# Editing a nanobody against a PIN family protein

The target is a putative toxin-antitoxin system toxin component of the PIN family.

Target sequence: MIRAVIDTNIIISGLFWRGLPKQVFEAVIEGRFVALTSQALLDELYDALNQNKFAANFAAIEMTADRFMNRYGTIVEQVESSEVPFDVIRDPKDRAVLGCAIGGNADCIVSGDKDLLVLKSYEGIPILTAAQFLQRLEET

Starting nanobody, numbered sequentially along the chain: QVQLVESGGGLVQAEGSLRLSCLVSGDSFSNHPVGWYRQAPGKQREFVARIRDEDRINYADSVRGRFTISKDNSKKTLYLQMGSLQPEDTAVYYCRLISSGNYWGQGTQVTVSS

Predicted starting complex, target first:
């Protein structure tokens, strides 16, 4: 079974809107692959979902950030993250994605972030768009 | 606490072979990914190979097919079998335990002559 780290923005986009991020999010919920996370990534997701700009989105799906995180935390596998040097990528949120992938020995990373995607891979772990990941998931 | 000690480096002719070993002390060896990195003179340290268990092995593209990583949990030892060695493989090779801590060995020199 594929083990993948999903960038926070793909989870947020998939929770609220239609599109390829939604298909990735649905694949997490359905258990079609193992979604890896770390404490840093869970904290980032929680902080992002608690922004006032998502209040209407949560109301529309009759959900709260706390209820979502509680449920989501039971679905994903939390791993011990590895440190990633500052000179690999400057954004600490992007380093958290890379560190989770290395620490969990992920098969791939799924992101729409251009700074991550330009790396193409990190220490043998490919970095994929949502489209590329969904294609890989269909081939297994 | 974790200590890592590399051995097996040396001078070898091009197309030759070497086997590196890394003894890892502490309780974390079986439960964490372990790997090899290398640093050639004037270059940044680069990834070579990583293993968590026999089903979860990754190689850098430059060594795929020539190098084989393995480990022996009972001996707490990580191995790198290097074949078809070329002068560009010349580097200090480092063993790493991959965790939230920063655990590296002191390195072992590999020199490949043409």
């Amino acid at each position: 079974m594929i083990r993948a780290v999903i960038d926070t923005n793909i989870i947020i986009s998939g929770l609220f809107w239609r599109g390829l991020p939604k298909q990735v999010f649905e694949a997490v919920i359905e258990g079609r692959f193992v979604a890896l996370t770390s404490q840093a990534l869970l904290d980032e997701l929680y902080d992002a979902l608690n922004q006032n700009k998502f209040a209407a989105n949560f109301a529309a799906i009759e959900m709260t950030a706390d209820r979502f995180m509680n449920r989501y935390g039971t679905i994903v596998e939390q791993v011990e993250s590895s440190e990633v040097p500052f000179d690999v990528i400057r954004d600490p949120k992007d380093r958290a994605v890379l560190g989770c992938a290395i620490g969990g020995n992920a098969d791939c990373i799924v992101s729409g972030d251009k700074d991550l995607l330009v790396l193409k891979s990190y220490e043998g772990i490919p970095i994929l768009t949502a489209a590329q990941f969904l294609q890989r998931l269909e081939e297994t | 606490q974790v200590q890592l000690v590399e051995s097996g480096g040396g001078l070898v002719q091009a197309e030759g072979s070497l086997r590196l070993s890394c003894l890892v002390s502490g309780d974390s060896f079986s439960n964490h990914p372990v790997g090899w990195y290398r640093q050639a003179p004037g270059k940044q340290r680069e990834f070579v190979a990583r293993i968590r268990d026999e089903d979860r092995i990754n190689y850098a593209d430059s060594v795929r097919g020539r190098f084989t990583i393995s480990k022996d949990n009972s001996k707490k030892t990580l191995y790198l079998q290097m074949g078809s060695l070329q002068p560009e493989d010349t580097a200090v090779y480092y063993c790493r335990l991959i965790s939230s801590g920063n655990y590296w060995g002191q390195g072992t020199q590999v020199t490949v002559s043409s």

All structures and binding effects here are computed, not measured, and may be mistaken.

## Design 1

The starting binder is the first template, the best design so far. The edit is H to R at position 32 in CDR1, where histidine hydrogen-bonds to target E80.

With this edit, the binder is predicted to hold the target about as firmly. R32 makes a salt bridge with E80, and binder R52 gains a hydrogen bond to the target's G104 backbone. The salt bridge may simply replace an equally useful bond. The template stays.

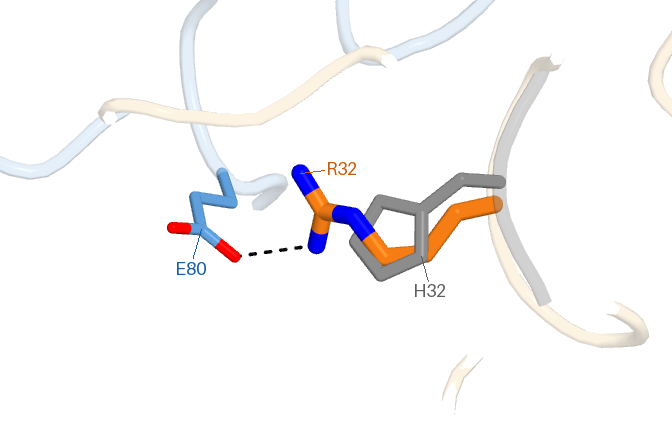
H to R at position 32 beside target E80, with the old side chain gray, the new one orange and target residues blue. The close-ups each come from a single predicted structure, whose polar contacts are dashed; the text counts only contacts that most of the models share.

## Design 2

The edit is N to I at position 58 in CDR2. The asparagine hydrogen-bonds to the backbone of target G124.

With isoleucine in place, predicted binding is stronger than for the template. I58 rests against G124, and binder P33 and R50 now press against target N105. Glycine leaves its backbone exposed, and a nonpolar group covering it may be worth more than a hydrogen bond that water could also supply. This becomes the template.

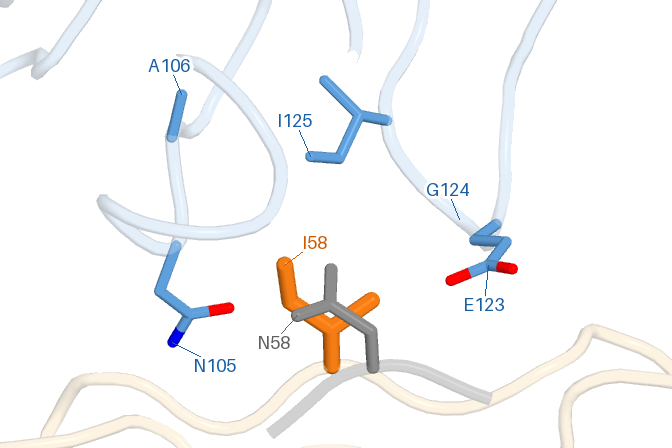
N to I at position 58, with target N105, E123 and G124.

## Design 3

The edits are I to S at position 58 and N to T at position 102 in CDR3. The isoleucine lies against target G124, and the asparagine hydrogen-bonds to target S82.

If you make both edits, predicted binding goes down. S58 hydrogen-bonds to target N105, but T102 only grazes target S82 and E83. Binder H32 and S100 lose hydrogen bonds to target E80, and binder I98 leaves target I102. CDR3 seems to loosen, though either edit could be responsible. Neither is kept.

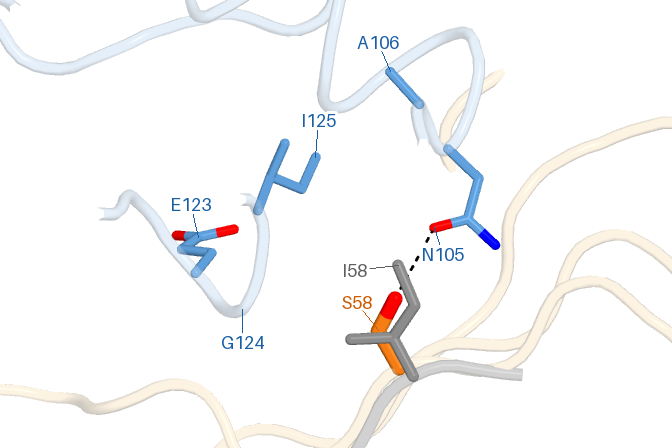
I to S at position 58, with target N105, E123 and G124.

## Design 4

The edit is R to Y at position 56 in CDR2. The arginine forms a salt bridge with target D107 and lies against the similarly charged target R3. It also hydrogen-bonds to the target's M1 backbone and, through its own backbone, to target N105.

With tyrosine, the binder is predicted to hold the target far less firmly, and it has no reliable modelled placement. A rigid, bulky ring may fit this polar patch poorly. The template is unchanged.

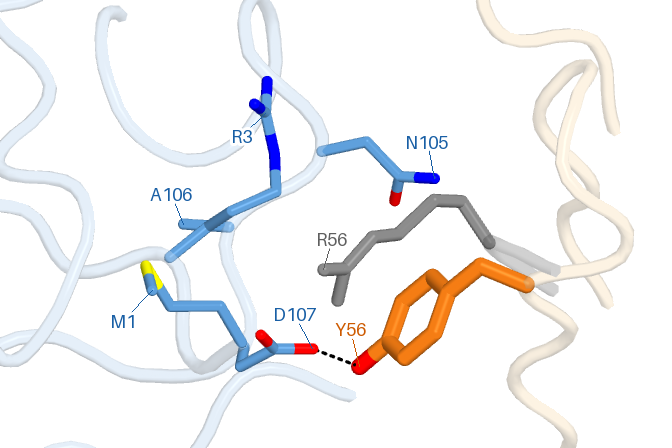
R to Y at position 56, with target R3, N105 and D107.

## Design 5

The edits are S to R at position 100 and G to D at position 101, both in CDR3. The serine lies against target E80 and hydrogen-bonds to it and to the target's S81 backbone. The glycine has no lasting target contact.

With the pair in place, predicted binding is stronger than for the template. R100 only brushes target E80, S81 and E83, and D101 makes no consistent contact, while binder S99 gains a backbone hydrogen bond to target S82. These contacts hardly explain the gain. Arginine may suit the acidic surroundings, or replacing glycine may stiffen the loop. Both edits carry forward.

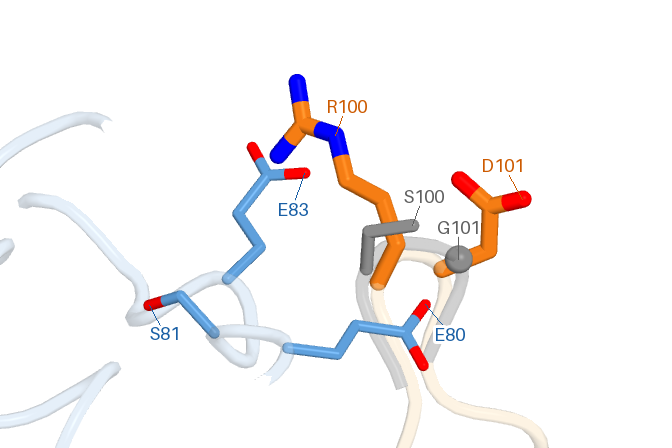
S to R at position 100 and G to D at position 101, with target E80, S81 and E83.

## Design 6

The edits are R to K at position 52 and R to N at position 56 in CDR2, and I to V at position 98 in CDR3. Both arginines sit near the positive target R3, and R56 bonds through its backbone to target N105. The isoleucine touches target I102.

If you make these edits, predicted binding goes up. N56 nestles against N105, hydrogen-bonding to its side chain and backbone. K52 remains near R3, and V98 keeps the I102 contact. Binder R100 gains a backbone bond to target E80, while binder R50 loses touch with target I125. Less repulsion from R3 and closer pairing with N105 are plausible reasons, but no edit is isolated. All three enter the template.

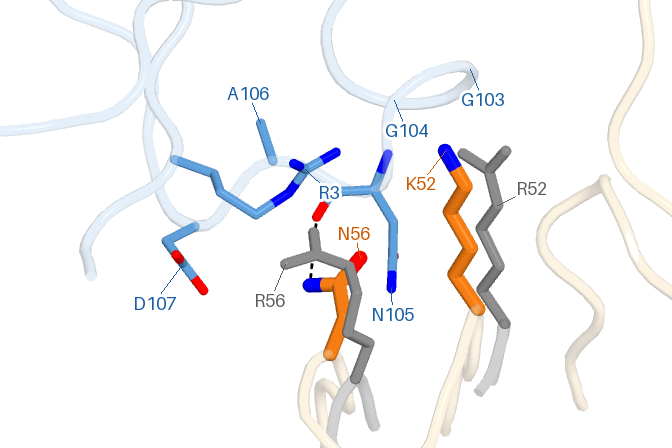
R to N at position 56 and R to K at position 52, with target R3, N105 and D107.

## Design 7

The edit is R to I at position 50 in CDR2. The arginine lies along target N105 and hydrogen-bonds to it and to the target's E123 backbone.

With this edit, the binder's predicted hold is far weaker, and its position on the target is uncertain. Isoleucine is shorter and has no side-chain donor, so it probably cannot link these two target loops. The template keeps R50.

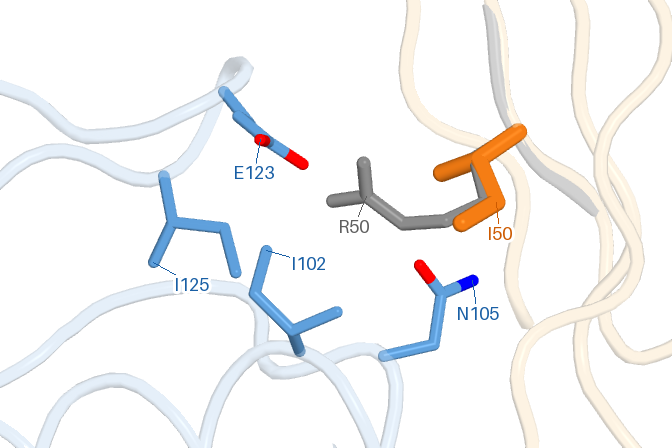
R to I at position 50, laid onto the template's pose, with target N105 and E123.

## Design 8

The edit is I to M at position 57 in CDR2, where isoleucine only skims target N105.

With methionine in place, predicted binding is about the same as for the template. M57 is just as marginal, although binder P33 now touches target G103 and binder K52 touches N105. This side chain probably contributes little to the interface. The edit is set aside.

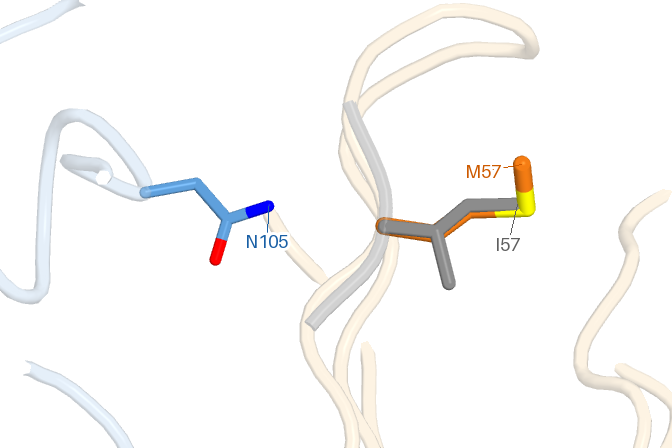
I to M at position 57, with target N105.

## Design 9

The edit is K to E at position 52. The lysine sits near target R3, which shares its positive charge.

If you make this edit, predicted binding drops sharply, and no dependable complex emerges. Pairing glutamate with R3 looks attractive on paper, so that contact does not explain the result. Nearby target backbone carbonyls, or the acidic residues of the binder's own CDR2, may disfavor a negative charge. The template stays.

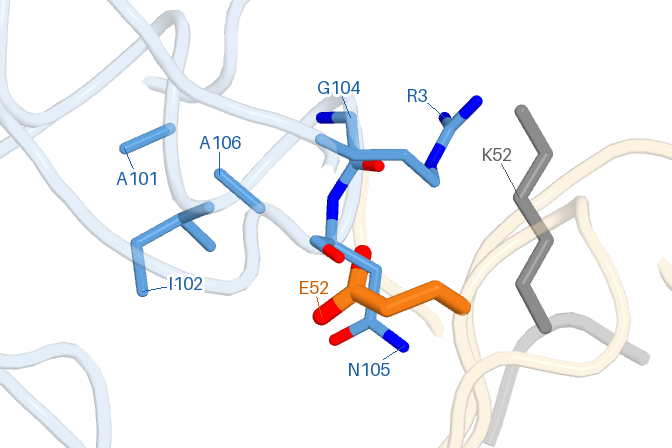
K to E at position 52, laid onto the template's pose, with target R3, G104 and N105.

## Design 10

The edits are R to D at position 50 and, in CDR3, R to K at position 96 and S to Y at position 99. R50 bonds to target N105 and the E123 backbone, R96 forms a salt bridge with E123, and the S99 backbone bonds to target S82.

With these edits, the binder is predicted to hold the target far less firmly, with no trustworthy pose. D50 brings a negative charge near E123, and design 7 suggests that losing R50 could suffice. The other edits cannot be judged separately. None is kept.

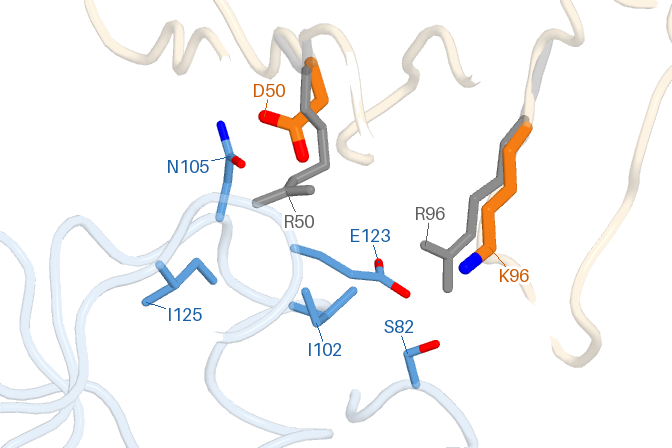
R to D at position 50 and R to K at position 96, laid onto the template's pose, with target S82, N105 and E123.

## Design 11

The edits are V to I at position 98 and R to L at position 100. The valine touches target I102, and the arginine's backbone hydrogen-bonds to target E80 and the E83 backbone.

With both in place, predicted binding is far weaker than for the template, and the docking is uncertain. Earlier templates carried I98, so suspicion falls on a nonpolar leucine among acidic residues, though it is not tested alone. The template is unchanged.

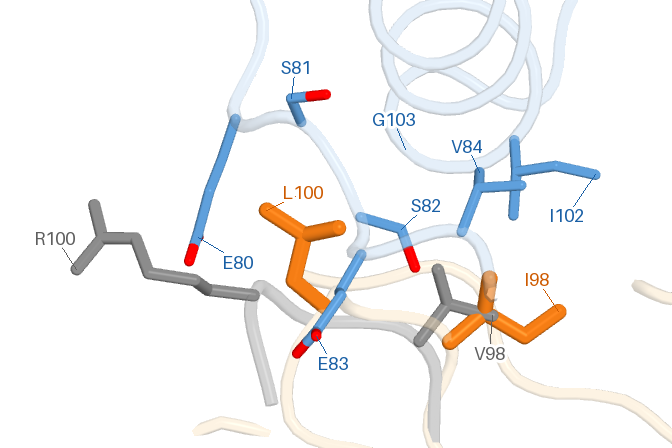
R to L at position 100 and V to I at position 98, laid onto the template's pose, with target E80, E83 and I102.

## Design 12

The edit is K to R at position 52, restoring the starting residue. The lysine lies near target R3.

If you make this edit, predicted binding goes up. R52 still faces a positive charge, but now rests against both R3 and target N105. Its broad, flat guanidinium group may provide enough surface contact to outweigh the repulsion. This also suggests that design 6 gains from its other edits. R52 joins the template.

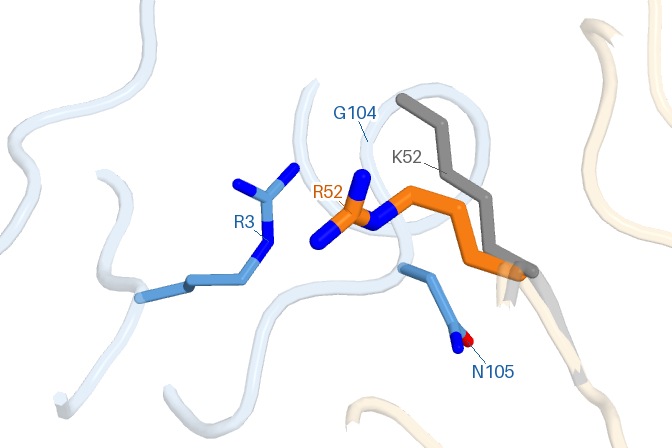
K to R at position 52, with target R3, G104 and N105.

## Design 13

The edits, all in CDR3, are R to F at position 96, R to H at position 100 and N to V at position 102. R96 bonds to target S82 and forms a salt bridge with target E123. R100 lies against target E80, with backbone bonds to E80 and E83. N102 bonds to S82 and the E83 backbone.

With these edits, the binder's predicted hold is far weaker, and no convincing arrangement is found. Removing positive charge and hydrogen-bonding groups from this acidic, polar surface is the likely cause, but blame cannot be divided. None carries forward.

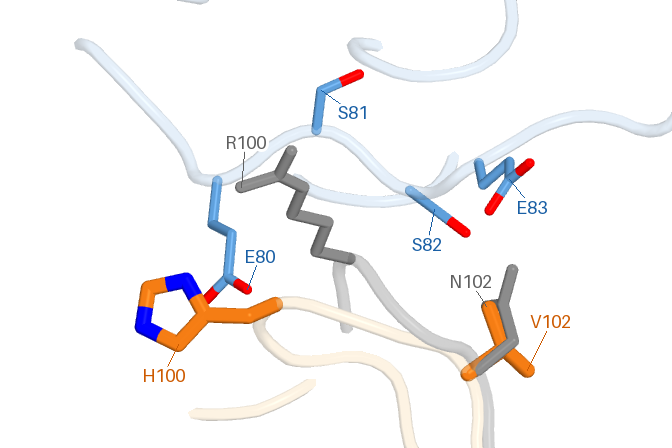
R to H at position 100 and N to V at position 102, laid onto the template's pose, with target E80, S82 and E83.

## Design 14

The edit is H to R at position 32, now on the current template. The histidine still hydrogen-bonds to target E80.

With arginine in place, predicted binding is about the same as for the template. The E80 salt bridge forms and binder P33 reaches target G103, but binder R100 loses its backbone bond to E80. Gains and losses may cancel. H32 stays.

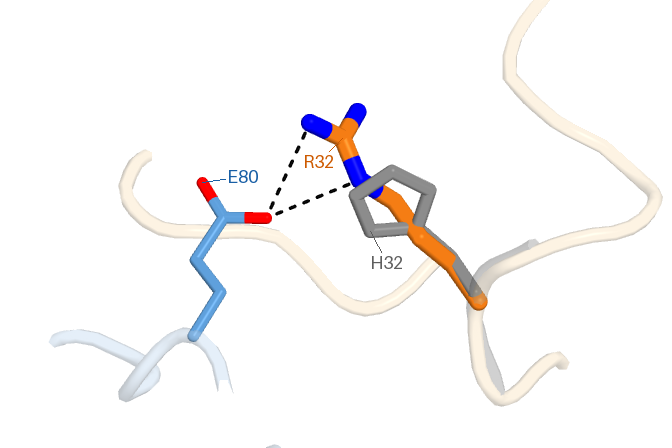
H to R at position 32, with target E80.

## Design 15

The edit is D to E at position 55 in CDR2. The aspartate has no persistent contact with the target.

If you make this edit, predicted binding stays put. E55 does not engage the target either, so the extra length at the same charge probably changes little. The template is retained.

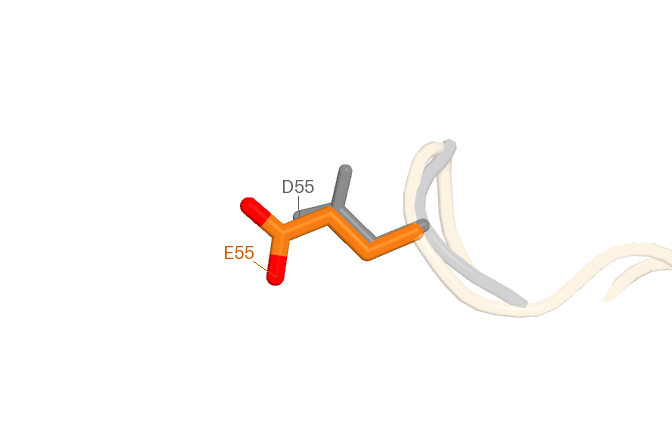
D to E at position 55, with no target residue close enough to draw.

## The best design

Design 12 is the best overall, with a confidently modelled interface and far stronger predicted binding than the start. It carries N to I at position 58, R to N at position 56, I to V at position 98, S to R at position 100 and G to D at position 101.

Final sequence: QVQLVESGGGLVQAEGSLRLSCLVSGDSFSNHPVGWYRQAPGKQREFVARIRDEDNIIYADSVRGRFTISKDNSKKTLYLQMGSLQPEDTAVYYCRLVSRDNYWGQGTQVTVSS

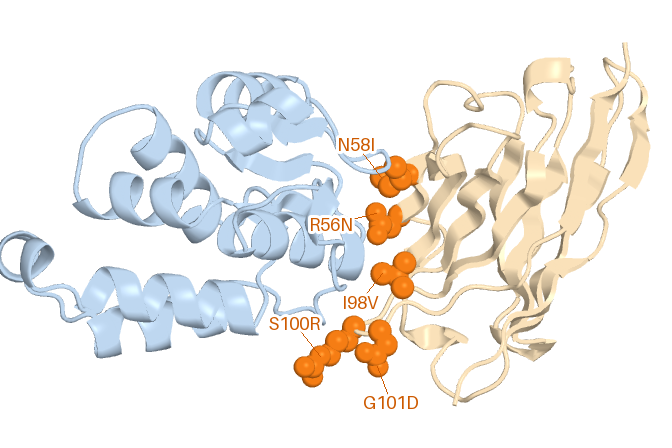
The final complex, with the target pale blue, the binder pale orange and side chains that differ from the start as orange spheres.

## What this target wants

Around target N105, the predictions favor arginine at binder position 50, reaching across to the E123 backbone, and arginine at 52, despite nearby target R3. A compact hydrogen-bonding asparagine suits position 56. Nonpolar contacts flank these, with binder I58 on target G124 and V98 on target I102.

Along target E80 to E83 and at E123, the predictions favor polar or positive partners: binder H32 or R32, framework Y37, R96, R100 and N102, with framework F47 covering E123 and G124. Support for binder positions 96 to 102 comes only from contacts and combined edits. Positions 55 and 57 tolerate the conservative swaps tried.

The predictions argue against replacing binder R50, placing glutamate at 52 or tyrosine at 56, and trading CDR3's polar side chains for nonpolar ones. An added salt bridge or an apparent charge match is not enough to improve predicted binding here.